Antibody mutations against a HigA family antidote protein

The binder covered an arginine-rich surface of helices and loops, interspersed with hydrophobic side chains, on a HigA family addiction module antidote protein from Pseudomonadota. All structures, and all gains or losses in binding, were computed rather than measured.

Target sequence: MPKTSRSSTITEPGSASAGFGPAIHPGEILREDYLVPLRLTPYALAKRLRVPRTRIERLAAGRTSVTADTALRLARFFGTTPQFWMNMQASHDLAVAAAATKEELEAIRALEQAA

Starting antibody Fv: VH: EVQLVESGGGLVQPGGSLRLSCAASGFTLSKYQMNWVRQAPGKGLEWVGEIENDGGIDTTHYAESVKGRFTISRDDSKNSLYLQMNSLKTEDTAVYYCARDSIPLNTIDPKDDYIMPWGQGTTVTVSS VL: DIVMTQTPLSLSVTPGQPASISCKSSQSLEILDVINLLNWVLQKPGQSPQRLIYEGSNRDSGVPDRFSGSGSGTDFTLKISRVEAEDVGVYYCMQEKSPWTFGQGTKLEIK

Computed backbone of the complex, before any changes:
Amino acid sequence: MPKTSRSSTITEPGSASAGFGPAIHPGEILREDYLVPLRLTPYALAKRLRVPRTRIERLAAGRTSVTADTALRLARFFGTTPQFWMNMQASHDLAVAAAATKEELEAIRALEQAA
Amino acid sequence: EVQLVESGGGLVQPGGSLRLSCAASGFTLSKYQMNWVRQAPGKGLEWVGEIENDGGIDTTHYAESVKGRFTISRDDSKNSLYLQMNSLKTEDTAVYYCARDSIPLNTIDPKDDYIMPWGQGTTVTVSS
Amino acid sequence: DIVMTQTPLSLSVTPGQPASISCKSSQSLEILDVINLLNWVLQKPGQSPQRLIYEGSNRDSGVPDRFSGSGSGTDFTLKISRVEAEDVGVYYCMQEKSPWTFGQGTKLEIK
């Protein structure tokens, strides 16, 4: 089993900090915690997952998102949950989107103010 | 029975073009990564390129020696693989084989096998 | 590219005697600590290539048990325990850790 040094940075609901963790793309975790330690190339992993080579290459490069299909295959192969991959993707997407739209989000009046 | 049969080889002048075909039987060609491999006279085997289906869209990769000159394509209605060779050089003289990867893509079928079939080859000669 | 180097390039063997072919790769072919993405392929005279061994040591269906593959990482060996006349041809190692590359081939002949 590959050794992971990364912990979830997802803040628990109701935390006073309420922020999102770092924008870590699931492809970085795939590369650093799985491919490198296991001596897998994206080419070799794709063969094991029975998916086209480019799907794994793009994911590992951080250029595409983990889909549910890919998450299920990664989970089956590496012995993780599919949620492990999907939650990383969700956290990454939220962190990127929050940073990109901070001022627009702050302009939305909270429901308490609308009442 | 799983079979691959290449055709379309012949004699062509440098700078010319030729299209090779590989007819597959006994399996669905689009379920597998397919490869072209060539063998120059008296020489060993050299990978030329591959094609695989990615969600209904073909993706291809090529050896550096043929990139930009060769194009791999597939016709699912004929269960056939093609190699279009343009700007041919004398160095392209070889027997050309199509070969199937052993592991199917995207789906699992009880009829899937895990063998690596090769065709019989078709000879391309590029000379003045 | 991963370079594959075979020795010897030619082998002449008396029927019934063993043969051994070495293959070295420029990079480790090991994945998952235990799987080696190395195949052995035979091209008999006038025929197309056919795979004999996959993942370093597994025989394909129908391949006689006198053929055995061993080795790991960068060093691999194909052995034929008792060479028979139908074993003549050119043997190639090939790797599948990246797009296929092949050794130069080892021609096996009967004395």
């Amino acid at each position: 089993m590959p050794k992971t040094s990364r912990s979830s940075t997802i803040t628990e609901p109701g935390s006073a900090s309420a922020g999102f963790g770092p924008a870590i793309h699931p492809g970085e975790i795939l590369r650093e915690d799985y491919l490198v330690p296991l001596r897998l190339t994206p080419y070799a992993l794709a063969k094991r997952l029975r998916v086209p080579r480019t799907r794994i290459e793009r994911l590992a490069a951080g250029r595409t998102s983990v889909t549910a299909d890919t998450a299920l295959r990664l989970a089956r192969f590496f012995g993780t949950t599919p949620q492990f991959w999907m939650n990383m993707q969700a956290s990454h997407d939220l962190a990127v989107a929050a940073a990109a739209t901070k001022e627009e989000l702050e302009a939305i009046r909270a429901l308490e103010q609308a009442a | 029975e799983v079979q691959l049969v290449e055709s379309g080889g012949g004699l062509v002048q440098p700078g010319g073009s030729l299209r090779l075909s590989c007819a597959a039987s006994g399996f669905t060609l689009s379920k597998y990564q397919m490869n072209w491999v060539r063998q120059a006279p008296g020489k060993g085997l050299e990978w030329v390129g591959e094609i695989e289906n990615d969600g209904g869209i073909d993706t291809t990769h090529y050896a550096e020696s043929v990139k930009g000159r060769f194009t791999i394509s597939r016709d699912d209605s004929k269960n056939s693989l093609y190699l279009q060779m343009n700007s041919l050089k004398t160095e392209d003289t070889a027997v050309y084989y199509c070969a199937r990867d052993s592991i199917p893509l995207n789906t699992i079928d009880p009829k899937d096998d895990y063998i690596m079939p090769w065709g019989q080859g078709t000879t391309v000669t590029v000379s003045s | 590219d991963i370079v594959m180097t075979q020795t010897p390039l030619s082998l002449s063997v008396t029927p019934g005697q063993p043969a051994s072919i070495s293959c070295k790769s420029s990079q480790s072919l090991e994945i998952l600590d235990v799987i080696n993405l190395l195949n052995w392929v035979l091209q008999k005279p006038g025929q197309s290539p056919q795979r004999l061994i996959y993942e370093g040591s597994n025989r394909d269906s129908g391949v006689p048990d006198r053929f055995s593959g061993s080795g790991s990482g960068t060093d691999f060996t194909l052995k034929i325990s008792r060479v028979e006349a139908e074993d003549v041809g050119v043997y190639y190692c090939m790797q599948e850790k990246s797009p296929w590359t092949f050794g130069q081939g080892t021609k096996l002949e009967i004395k």

Numbering is sequential along each chain. Binder residues and mutations are marked VH or VL, and unmarked residues belong to the target.

The first design combined VH I103V/L105Q with VL L32V. VH I103 had rested on R50 and VH L105 on V51, while VL L32 lay against L38, L40 and F77. Predicted binding was weaker than for the starting Fv, which remained the current lead. No reliable pose emerged, but shorter or more polar side chains may have covered these surfaces less well.

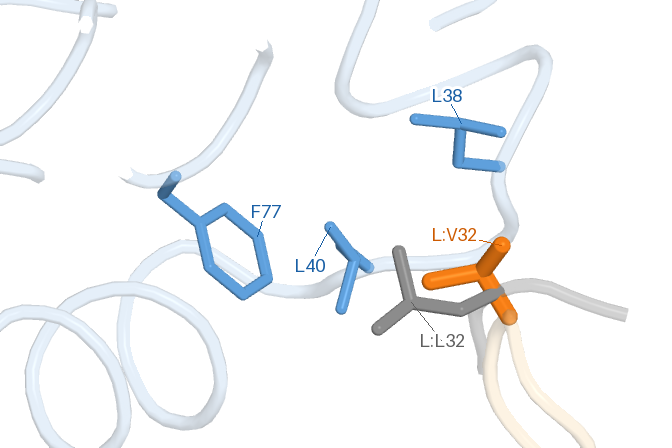
VL L32V is shown near L38, L40 and F77, with the old side chain gray, the new one orange and target residues blue. These views use one predicted model apiece and draw its polar contacts as dashes; some don't hold up in repeat predictions, and the text doesn't count them.

VH I108F and VL S98N changed residues that only grazed R50 and Y43, respectively. Predicted binding was essentially unchanged. VH F108 found no steady partner and VL N98 merely brushed T41 and Y43, so neither appeared to add much.

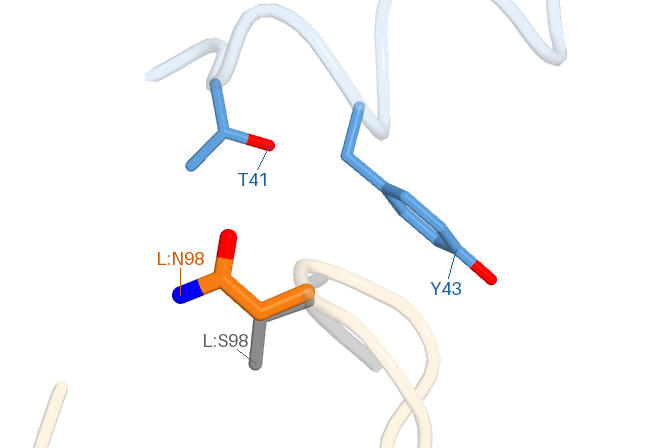
VL S98N is shown beside T41 and Y43.

Next came VH L105F with VL I35L/K97R. The old residues touched V51, R48 and T41, respectively, and VL K97 also hydrogen-bonded to the R39 backbone. The design was predicted to bind far more weakly. It could not be placed with confidence; since hydrophobicity and charge were conserved, altered shape was a plausible cause.

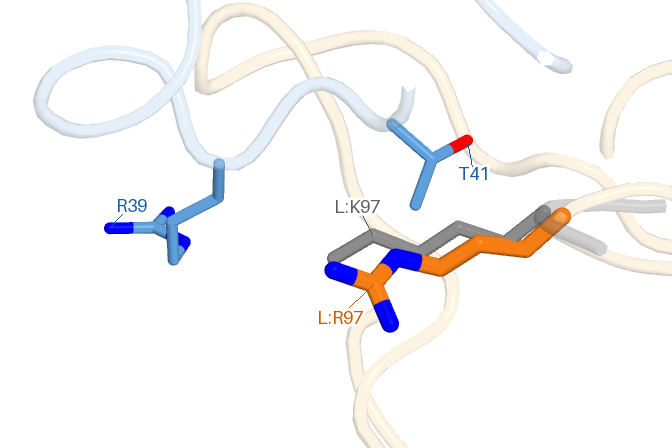
VL K97R is shown with R39 and T41.

VH E52D and VL S98N/P99S surrounded R53. VH E52 had touched P52 and hydrogen-bonded to the R53 backbone, VL S98 grazed Y43, and VL P99 lay against Y43 and R53. This design was predicted to bind more tightly and became the current lead. VH D52 kept only the P52 contact, but VL N98 and VL S99 both hydrogen-bonded to R53, which lost its bond to VH H61. VL N98 had made no such bond beside proline, so the mutations may have cooperated to give the arginine a polar cradle.

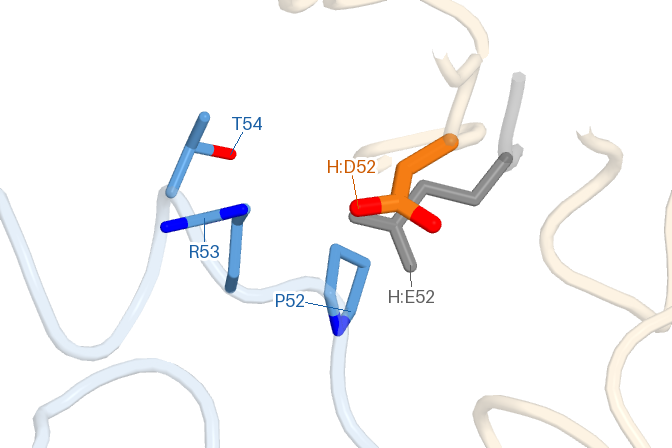
VH E52D is shown near P52, R53 and T54.

On that background, VL E96D/K97Y replaced a glutamate that skimmed Y43 and the lysine engaging T41 and the R39 backbone. Modelled binding tightened, and both mutations were carried forward. VL Y97 preserved the hydrogen bonds and added packing against R39, VL I31 gained contact with A44, and VL D96 stayed peripheral. A neutral ring probably suited the neighboring arginine better than another positive charge, though neither mutation was tested alone.

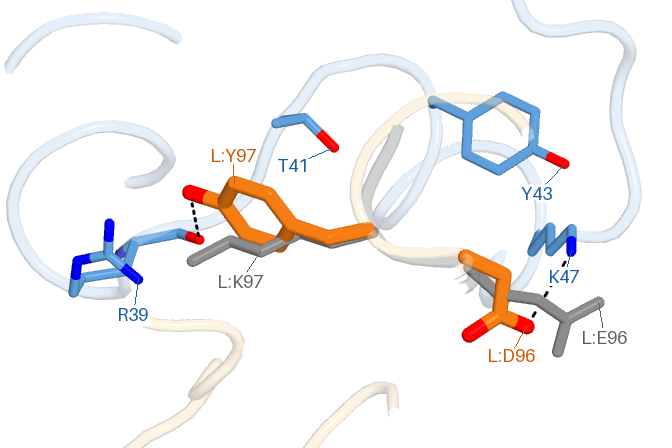
VL E96D/K97Y is shown with R39, T41, Y43 and K47.

VH I57E, at a position without steady contact, was paired with VL S99P, which replaced a hydrogen-bond partner of R53. Predicted binding fell far below that of the current lead. The restored proline lay against Y43, and VL N98 also lost its bond to R53, although VH H61 regained one. This supported the polar cradle idea without excluding an effect of VH I57E.

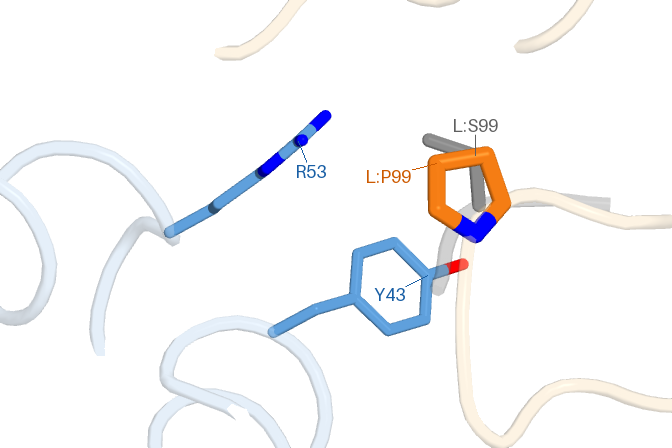
VL S99P is shown beside Y43 and R53.

In VH I103Y/N106F, the old isoleucine had rested on R50, while the asparagine's backbone bonded to R73 and the R50 backbone. The pair was predicted to bind more weakly. VH Y103 contacted K47 instead, and VH F106 covered V51, P52 and R55 but lost the R73 bond. The added packing apparently did not repay the contacts given up.

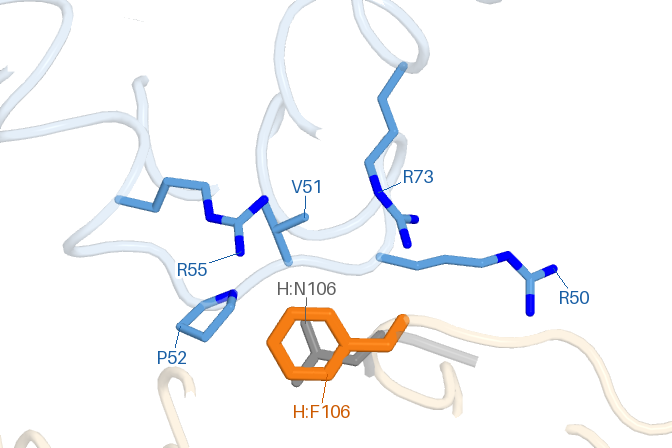
VH N106F is shown with R50, V51, P52, R55 and R73.

VH N53Y/N106F joined the same phenylalanine mutation to one at a residue that scarcely reached P52. Computed binding stayed level with the current lead. VH Y53 remained marginal, VH F106 behaved as before, and R50 traded a hydrogen bond with VH Y114 for a salt bridge with VH D113. The comparison suggested that VH I103Y had contributed to the previous loss.

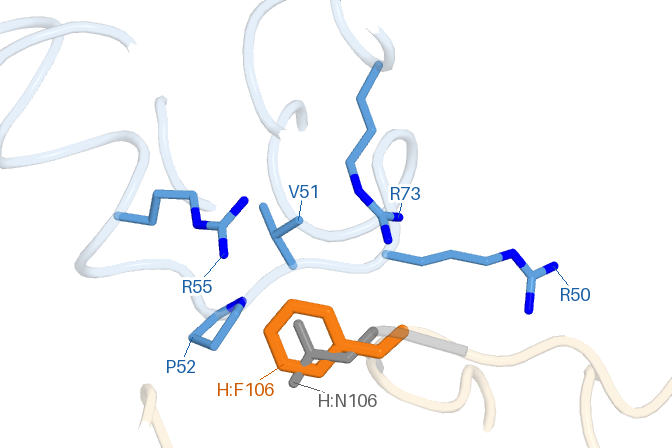
VH N106F is shown near V51, P52 and R55.

VL S28M/E55R/S99R altered a backbone hydrogen-bond partner of R39, a salt-bridge partner of R48 and a hydrogen-bond partner of R53. Much weaker binding was predicted, with no dependable pose. Repulsion between the new arginines and the target's own was a likely reason.

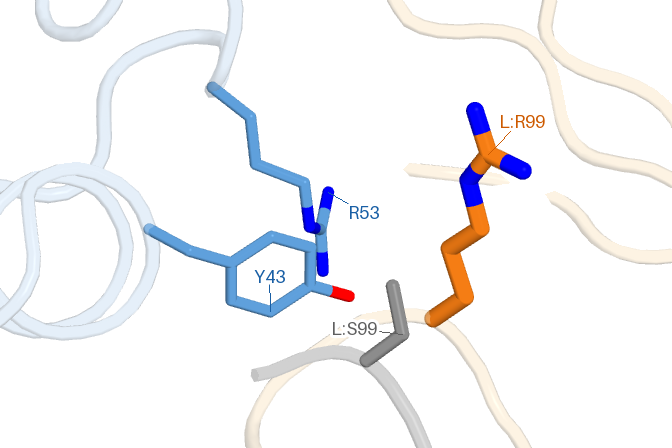
VL S99R is shown with Y43 and R53.

VH E50A came with VL Y97N/S99E. VH E50 had formed a salt bridge with R53, VL S99 a hydrogen bond to it, and VL Y97 covered R39 and T41. This design was also predicted to bind far more weakly, and its pose was uncertain. The new glutamate presumably could not make up for removing the established salt bridge and the ring.

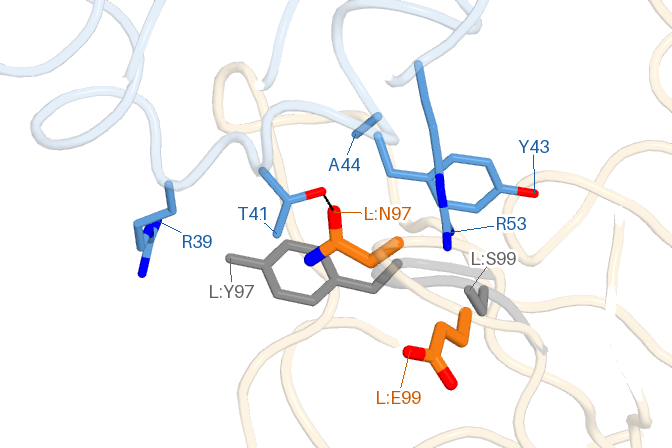
VL Y97N/S99E is shown near R39, T41 and R53.

VH I108Y was combined with VL I31E/L37W. In the current lead, VH I108 leaned on R50, VL I31 sat against L40 and A44, and VL L37 grazed A44 and R48. Predicted binding weakened sharply. No trustworthy complex resulted, but a charge on a hydrophobic patch, or crowding by larger rings, could have been responsible.

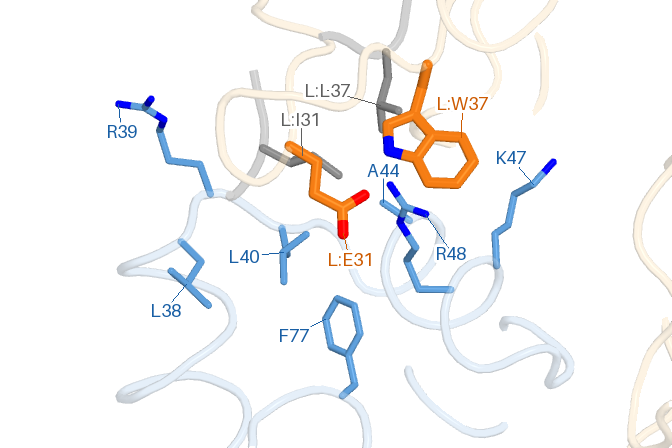
VL I31E/L37W is shown with L40, A44 and R48.

VH T59K and VL Y97R replaced a hydrogen-bond partner of T54 and the ring against R39. The design was predicted to bind more weakly. VH K59 lost that bond and sat near the like charge of R58, while VL R97 kept its hydrogen bonds but no longer packed against R39. Positive charge again seemed poorly suited to this surface.

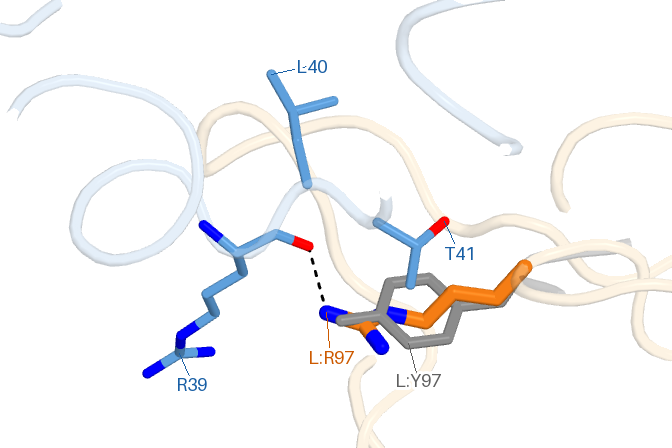
VL Y97R is shown beside R39, L40 and T41.

VL I31L/S99R changed the isoleucine on L40 and A44 and the serine bonded to R53. Computed binding was much weaker, and no pose was convincing. Both designs containing VL S99R had now fared badly, consistent with repulsion from R53, though neither isolated it.

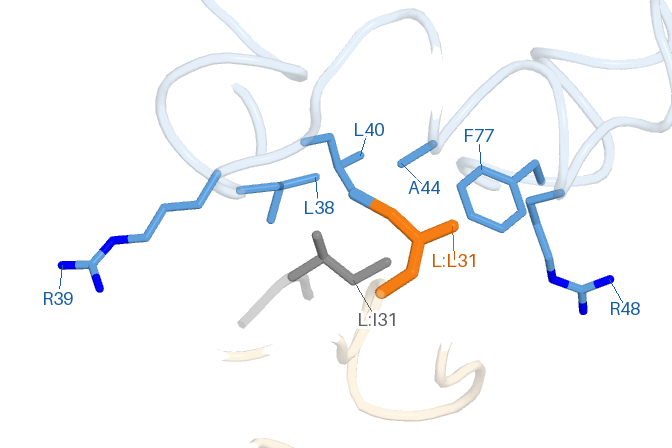
VL I31L is shown near L38, L40, A44 and F77.

VH N53Y/G55N/N106F revisited the asparagines near P52 and R50 and added a mutation at a glycine without steady contact. Predicted binding was comparable to the current lead's. VH N55 brushed R55, and VH F106 packed as before while keeping the R73 bond. Losing the VH D54 salt bridge to R58 and the VH Y114 bond to R50 may have offset any gain.

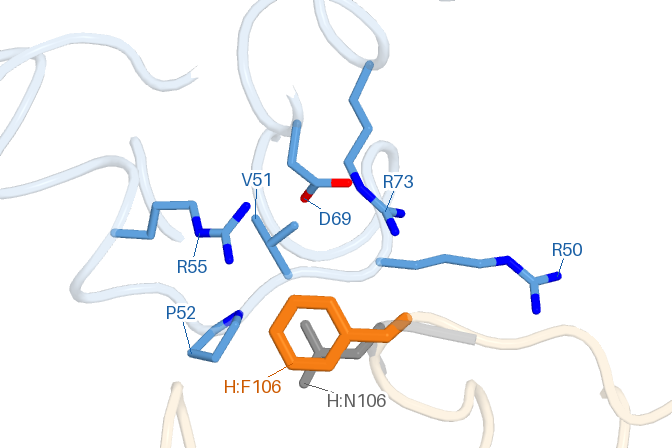
VH N106F is shown with V51, P52, R55, D69 and R73.

VH Y114A and VL S28D changed a tyrosine that packed and hydrogen-bonded with R50 and a serine whose backbone bonded to R39. Modelled binding held steady. VL D28 added packing and a salt bridge with R39, perhaps balancing the loss of the tyrosine's contacts and of bonds to R58 and R73.

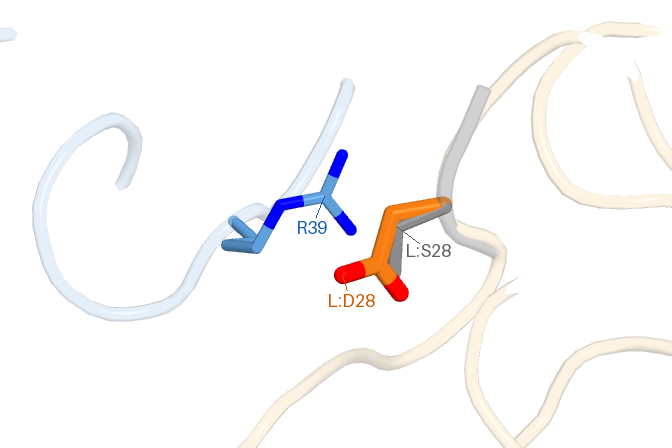
VL S28D is shown beside R39.

VH D54E/I108F was tried with VL D96E. VH D54 had engaged P52 and R58, VH I108 rested on R50, and VL D96 skimmed Y43. Little change in binding was predicted. VH E54 lost the R58 salt bridge and VH F108 hardly reached R50, while VH D52 gained a bond to the R53 backbone. These contacts did not clearly explain the even result.

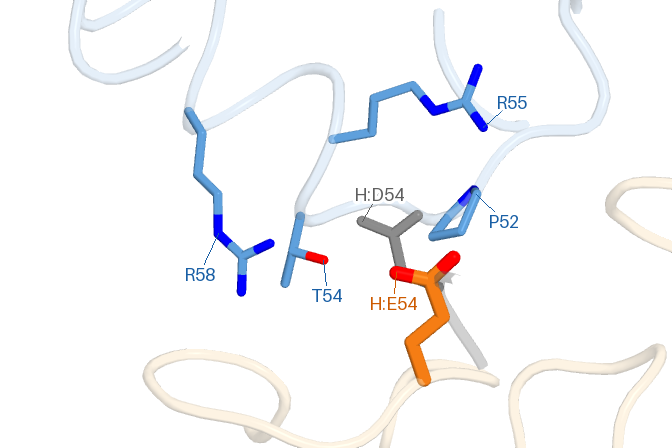
VH D54E is shown near P52, T54, R55 and R58.

VH N106F/I108F replaced the asparagine bonded through its backbone to R50 and R73 and the isoleucine on R50. The design was predicted to bind more tightly and became the current lead. VH F106 retained both backbone bonds and covered V51 and P52, while VH F108 only brushed R50. Hydrophobic burial plausibly helped, but neither mutation had brought a gain with other partners, and the contacts did not reveal why this pairing did.

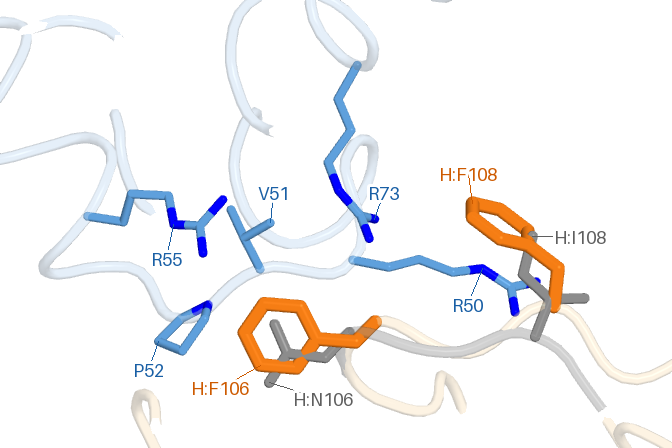
VH N106F/I108F is shown with R50, V51, P52 and R73.

That design was the best overall, carrying VH E52D/N106F/I108F and VL E96D/K97Y/S98N/P99S. It had a confidently modelled interface and was predicted to bind far more tightly than the starting Fv.

Final sequences: VH: EVQLVESGGGLVQPGGSLRLSCAASGFTLSKYQMNWVRQAPGKGLEWVGEIDNDGGIDTTHYAESVKGRFTISRDDSKNSLYLQMNSLKTEDTAVYYCARDSIPLFTFDPKDDYIMPWGQGTTVTVSS VL: DIVMTQTPLSLSVTPGQPASISCKSSQSLEILDVINLLNWVLQKPGQSPQRLIYEGSNRDSGVPDRFSGSGSGTDFTLKISRVEAEDVGVYYCMQDYNSWTFGQGTKLEIK

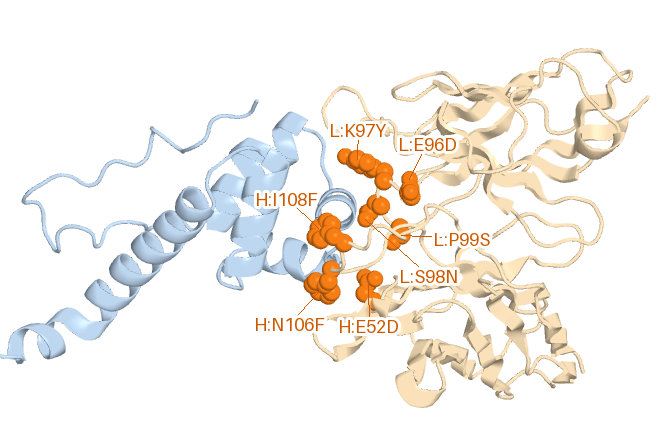
The final complex is shown with the target pale blue, the binder pale orange and the mutated side chains as orange spheres.

The predictions favored acidic or neutral polar partners for the target's basic residues: VH E50, VL N98 and VL S99 around R53, VH D101 at K47, and VL E55 at R48. They also favored an aromatic VL Y97 against R39 and T41, and VH F106 over V51 and P52 when accompanied by VH F108. Aliphatic side chains at VL I31, VL L32, VL I35, VH I103 and VH L105 supplied much of the remaining packing, whereas VH Y114 appeared more negotiable. Because mutations came in groups, these preferences remained inferences. The changes to avoid were new positive charge near the target's arginines, removal of the polar partners of R53, and reshaping or adding polarity to the aliphatic contacts.